# Fitting a nanobody to a DUF5615 domain-containing protein

A tryptophan in a loop stands out at this site on a bacterial DUF5615 domain-containing protein, beside helices that mix nonpolar side chains with an arginine and an aspartate. All structures and binding effects here were computed, so treat them as plausible guesses rather than measurements.

Target sequence: MKLKLDENIPQSAAMRLAALGYDVDTVLDEQLGGRSDEHVWAAAQAEDRFLVTHDLDFSDTRKFEPGKHAGVLIVRLPDSEQWRVGDHLVAWFSDSDARTWERCMVVATLRKVRVVRGATVQR

Starting nanobody: QVQLVESGGGLVQAGGSLRLSCAASRSISSFLFIGWYRQAPGKQRELVADIVLDDTLIYADSVKGRFTIARDNAKNTAYLQMNSLKPEDTAVYYCNALDLSGGYTFLWGQGTQVTVSS

Modelled complex:
């Protein structure tokens, strides 16, 4: 499973996720600000990478329809937990269920992980 | 109910060495990772070193080449060997782990102070 990590996720998290066997790419610290969300999304889709981001805009399933894109995890942590976002990512992606999140929209909080899957229509 | 206890902190001259220990109250074989964070005065807590899946070693760029992390599963202990210490390494060092048994438990030590004088 190939991942793309958004700018607010530290490089150490990429290295830790790679240790779990994920193919991880990151956004460089200095190049992609707020207006780069479309650029980050486009890069993730072009590379068929599951995006990891804090940006709730990707939760709009009418605009970002599950099953029609490479998938996205939206990280919803309180500000007091952001300094250890890498720990939470390692915990979530260590579960074998994470390998099934391709093409899904996923929202992860301290309490739970919600997975919105694409419709399976092929009969 | 698993506890982590740090030891080995203290005052040391710049260029000196310290070895931190993190002893767990049970087997560390179920830990997905065990490692160290540090927090300097006025700064956010940051990852220093980590062992993932028993043998993948990860270091912050600021300590790479100077610090060495190791684990001893027989003693249920992780170690951080800190060489060539700099005043910038002054911080409280916290042991940190993720225990996979019982549904993914994050574990933290109480912290040990490291002070590097010039």

Numbering is sequential along each chain and follows no antibody scheme. In the starting model, the nanobody's framework residues Tyr37, Arg45 and Trp108 gathered around that tryptophan, target Trp83. Of the binding loops, CDR2 lay along the target helix carrying Arg16, Ala19 and Leu20, while CDR1 and CDR3 met the helix carrying Asp87, His88, Val90 and Ala91.

## The CDR3 rim

The first variant carried Y104G, removing a CDR3 tyrosine that only grazed target Ala91, Ser94 and Asp95. It was predicted to fall far short of the starting design in binding. No reliable bound arrangement emerged. Such light contacts hardly explain the loss, but glycine may have left the loop too flexible.

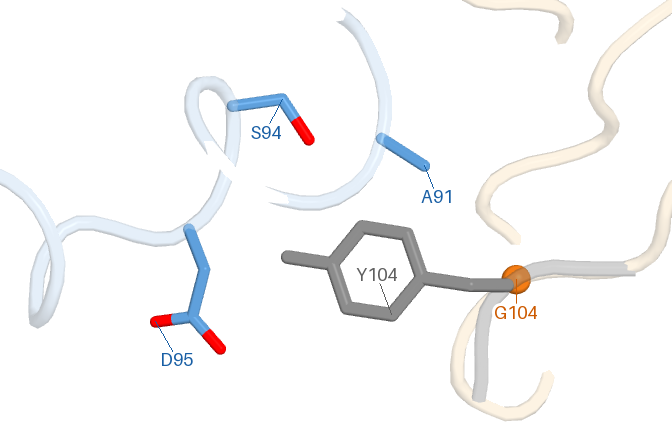
Y104G beside target Ala91, Ser94 and Asp95, with the old side chain in gray, the new in orange and target residues in blue. Dashes in these pictures mark polar contacts in a single prediction; the text goes by what most predictions agree on, which may be fewer bonds.

## CDR2 and the Arg16 helix

L53F and I58M came together in CDR2, where Leu53 rested on target Leu20 and Ile58 on target Met15 and Arg16. When evaluated, the pair badly hurt predicted binding. The nanobody could not be placed with confidence. Either the larger ring or the more flexible methionine might have spoiled the fit, and this variant could not separate them.

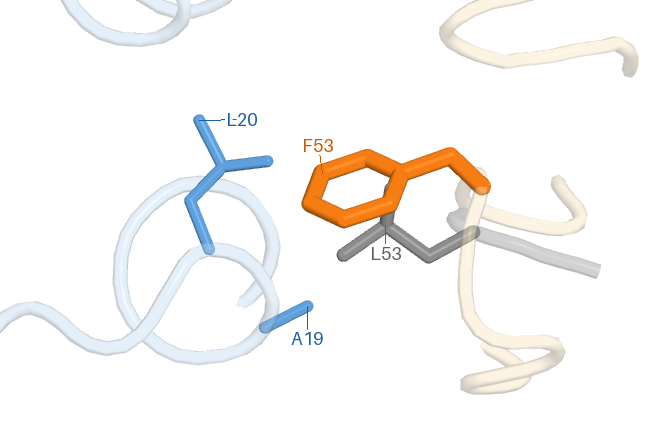
L53F near target Ala19 and Leu20, overlaid on the earlier design's pose.

V52D replaced a CDR2 valine that sat against target Ala19. Versus the running best, still the starting design, it was expected to bind far worse. It had no dependable pose, probably because a carboxylate gives up water at a high cost and gains little from an alanine's methyl group.

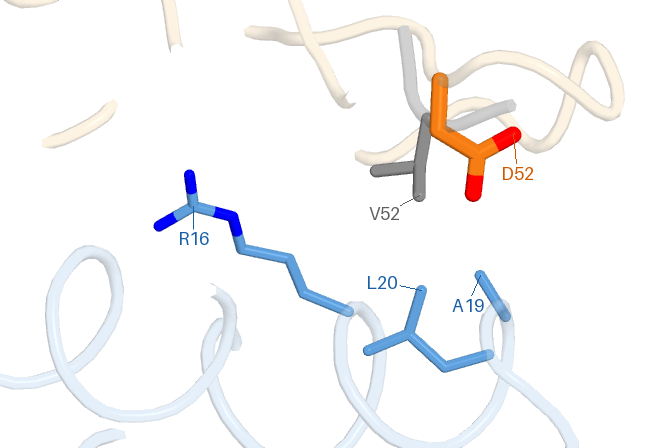
V52D near target Arg16, Ala19 and Leu20, overlaid on the earlier design's pose.

D50Q changed the CDR2 aspartate that formed a salt bridge with target Arg16. The mutation made modelled binding stronger and was carried forward. Gln50 still engaged Arg16, now through a hydrogen bond. A longer, neutral side chain may have reached the arginine more comfortably and been cheaper to bury, since a salt bridge does not always repay the cost of desolvating its charges.

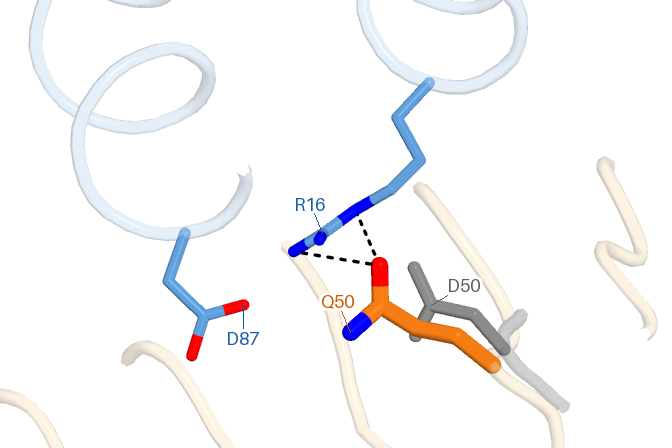
D50Q with target Arg16 and Asp87.

## Packing against both helices

The next variant combined V52I and F106L. Binder Val52 now touched target Arg16 and Ala19, while Phe106 in CDR3 lay against target Asp87 and His88. This binder greatly underperformed the running best in predicted binding. With no trustworthy complex and two mutations at once, the cause remained open.

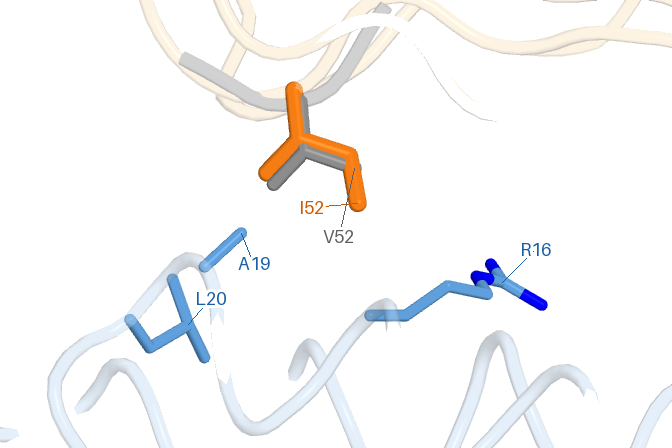
V52I with target Arg16, Ala19 and Leu20.

F106L was then evaluated alone, replacing the same ring over target Asp87 and His88. It severely hurt computed binding. Again no pose was convincing, so this mutation was enough to account for the previous loss. Leucine is hydrophobic too, but it probably could not supply the ring's broad, flat surface.

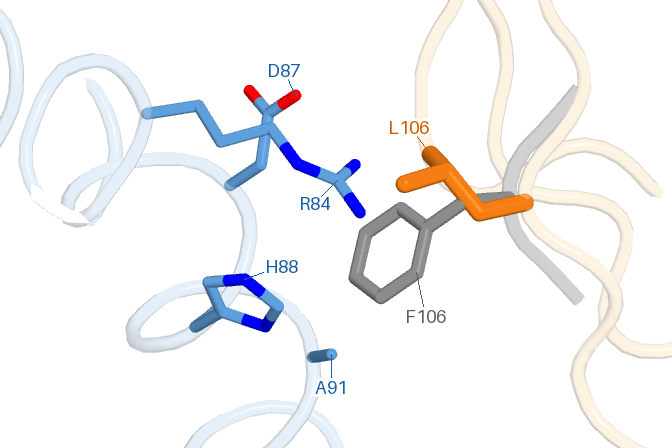
F106L near target Asp87, His88 and Ala91, overlaid on the earlier design's pose.

V52I alone added one carbon to the side chain facing target Arg16 and Ala19. Versus the running best, it was predicted to bind better, and it joined D50Q. Ile52 touched the same two residues, presumably filling the space more snugly. Its benefit had been hidden when it was paired with F106L.

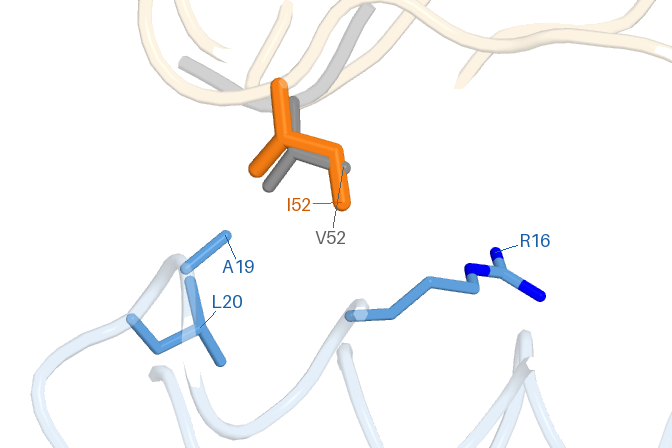
V52I beside target Arg16, Ala19 and Leu20.

F33M was paired with F106L. In the running best, CDR1's Phe33 leaned on target Asp87 and Val90, and Phe106 covered target Asp87, His88 and Ala91. The pair made predicted binding much weaker. No reliable complex formed, but F106L had done that by itself, so little could be learned about Met33.

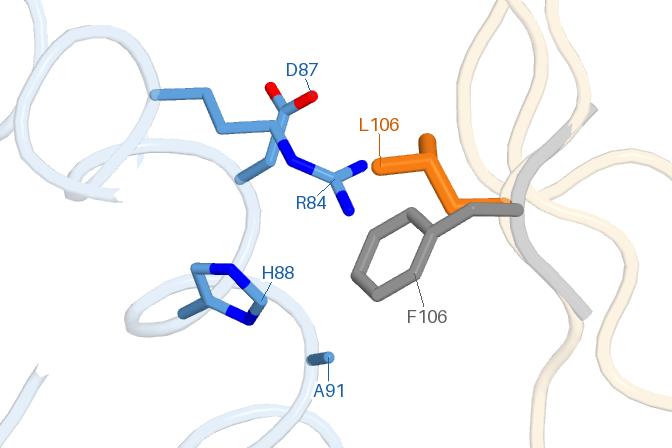
F106L near target Arg84, Asp87, His88 and Ala91, overlaid on the earlier design's pose.

L32V shortened a CDR1 leucine in contact with target Val90. This binder roughly matched the running best in modelled binding, and the mutation was not kept. Val32 touched target Ser94 instead, while binder Leu98 picked up Val90. Binder Tyr104 also settled against Ser94 and hydrogen-bonded to its backbone. The rearranged contacts apparently balanced out.

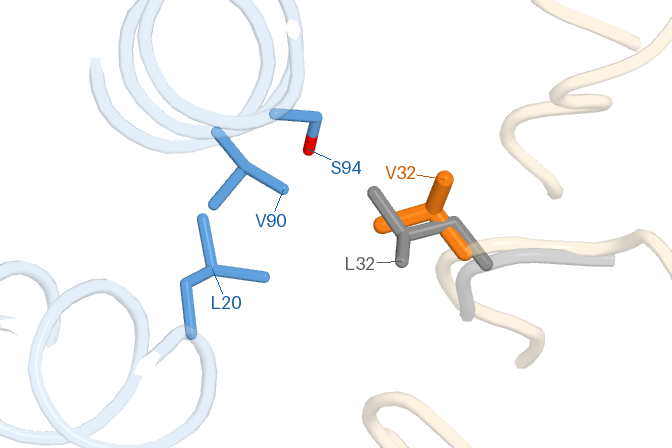
L32V with target Leu20, Val90 and Ser94.

L53Y and F106R replaced the leucine on target Leu20 and the ring over target Asp87, His88 and Ala91. Evaluated together, they sharply hurt predicted binding. The pose was left uncertain. A flexible, charged arginine plausibly made a poor substitute for the ring, even with Asp87 nearby, although Tyr53 may also have contributed.

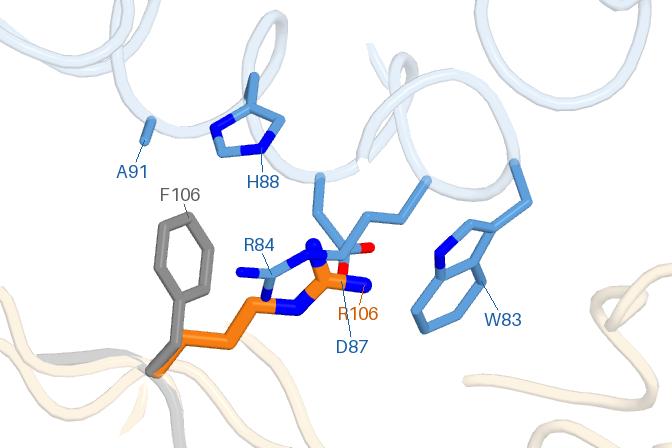
F106R near target Trp83, Arg84, Asp87, His88 and Ala91, overlaid on the earlier design's pose.

## The edges of CDR2 and CDR3

D54A changed a CDR2 aspartate that had no consistent contact with the target. Versus the running best, the variant was computed to bind better, and it took over. Ala54 made no lasting contact either, but binder Ile52 gained one with target Val90, and framework Leu47 lost one with target Arg16. The effect was probably indirect, through loop shape or the removal of a charge.

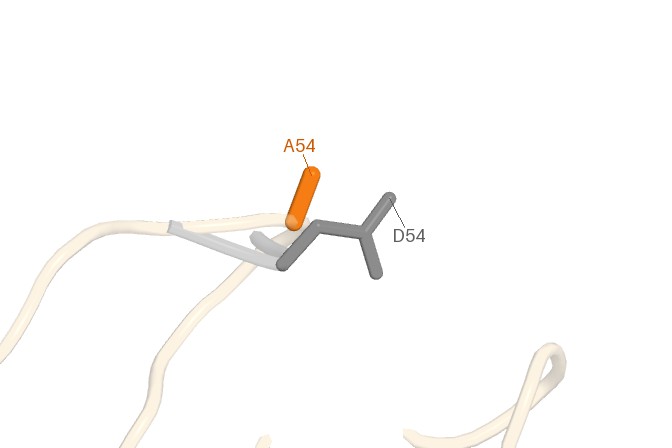
D54A, with no target residue close enough to be drawn.

L53G and Y104T arrived together. Binder Leu53 lay on target Leu20, while Tyr104 by now rested on target Ala91 and hydrogen-bonded to Ser94. The pair made predicted binding stronger, and both mutations were kept. Gly53 had no regular target contact, Thr104 only brushed Ala91, and binder Ile52 lost a contact with Leu20. These losses do not explain the gain. Smaller side chains may have let the rest of the interface seat better, but neither mutation can be credited alone.

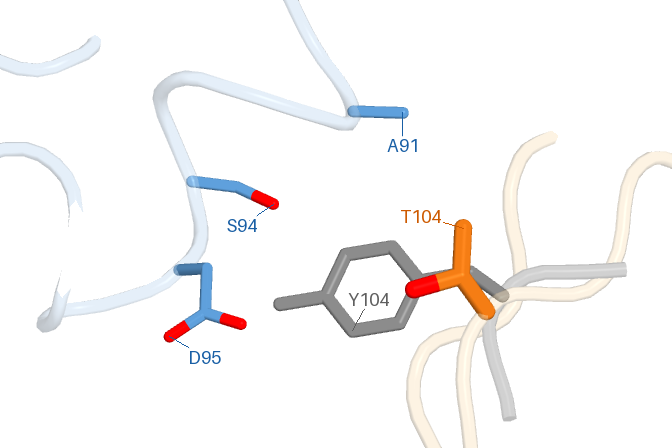
Y104T with target Ala91, Ser94 and Asp95.

## The surfaces around His88 and Ala19

F106N put a small amide in place of the ring covering target Asp87, His88 and Ala91. The resulting binder was predicted to underperform the running best by a wide margin. It found no credible pose, consistent with this patch needing more nonpolar surface than asparagine offers.

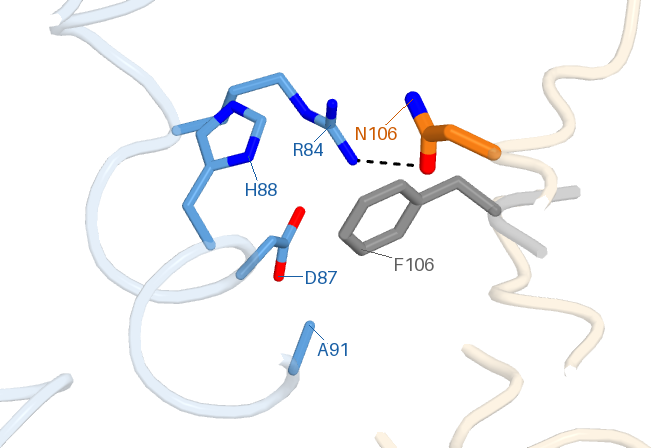
F106N with target Arg84, Asp87, His88 and Ala91.

F106Y added a hydroxyl to the ring over those same target residues. On evaluation it hurt modelled binding, though less drastically than the other replacements here. Tyr106 kept the packing and added hydrogen bonds to target His88 and the backbone of Asp87. Those bonds may not have repaid the cost of desolvating and accommodating the hydroxyl.

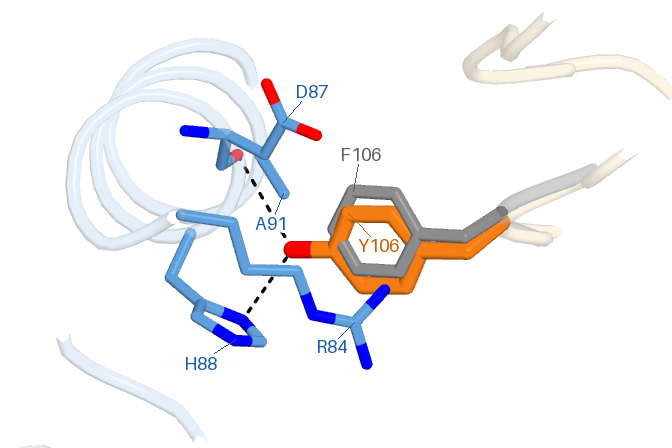
F106Y with target Arg84, Asp87, His88 and Ala91.

I52Y replaced the isoleucine lying against target Arg16, Ala19 and Val90. Versus the running best, it was expected to bind far worse. Tyr52 kept those neighbours and hydrogen-bonded to Arg16, but binder Phe33 lost its packing against target Asp87, as did binder Gln50 against Arg16. The bulky ring likely disturbed the surrounding fit.

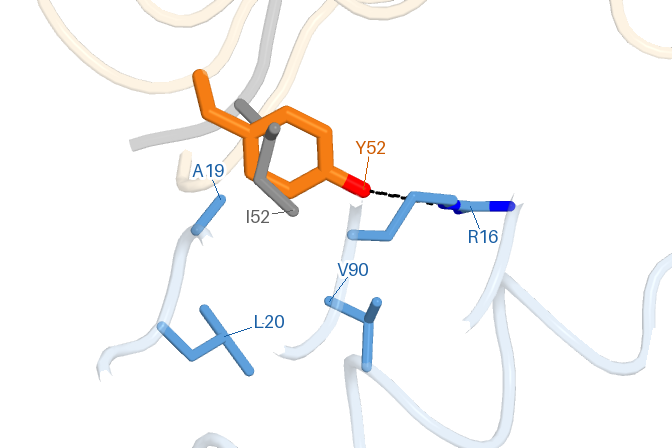
I52Y with target Arg16, Ala19, Leu20 and Val90.

## The interface as a whole

The best design overall carried D50Q, V52I, L53G, D54A and Y104T. It had a confidently modelled interface and was predicted to bind far better than the starting nanobody.

Final sequence: QVQLVESGGGLVQAGGSLRLSCAASRSISSFLFIGWYRQAPGKQRELVAQIIGADTLIYADSVKGRFTIARDNAKNTAYLQMNSLKPEDTAVYYCNALDLSGGTTFLWGQGTQVTVSS

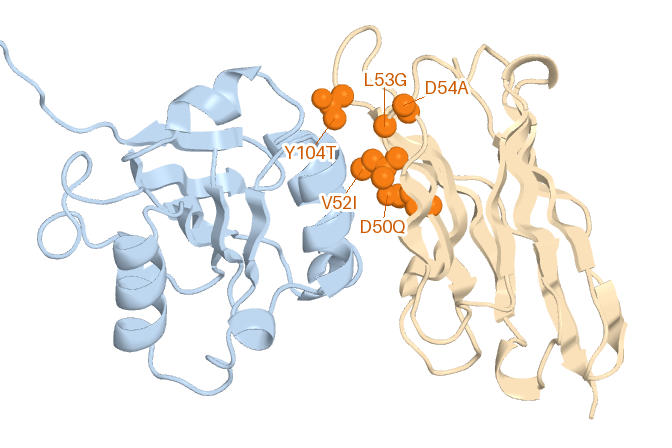
The final complex, with the target in pale blue, the binder in pale orange and side chains that differ from the start as orange spheres.

The predictions favored phenylalanine at binder position 106, lying over target Asp87, His88 and Ala91. At 52 they favored a medium-sized, branched hydrophobic residue against target Arg16, Ala19 and Val90, with isoleucine ahead of valine. At 50, neutral glutamine was preferred to aspartate as the partner for Arg16. The binder's edges did well with small residues: Ala54, and Gly53 together with Thr104.

The final model also had binder Tyr37, Gln44, Arg45 and Trp108 around target Trp83, Tyr37 and Asn96 hydrogen-bonded to target Asp87, and Phe33 and Ile58 against the helices. None of these was mutated alone, so their individual importance remained untested.

The predictions argued against aspartate or tyrosine at binder position 52, glycine at 104, and every replacement tried for Phe106. At both 52 and 106, they favored a well-fitting nonpolar side chain over a larger one that added hydrogen bonds.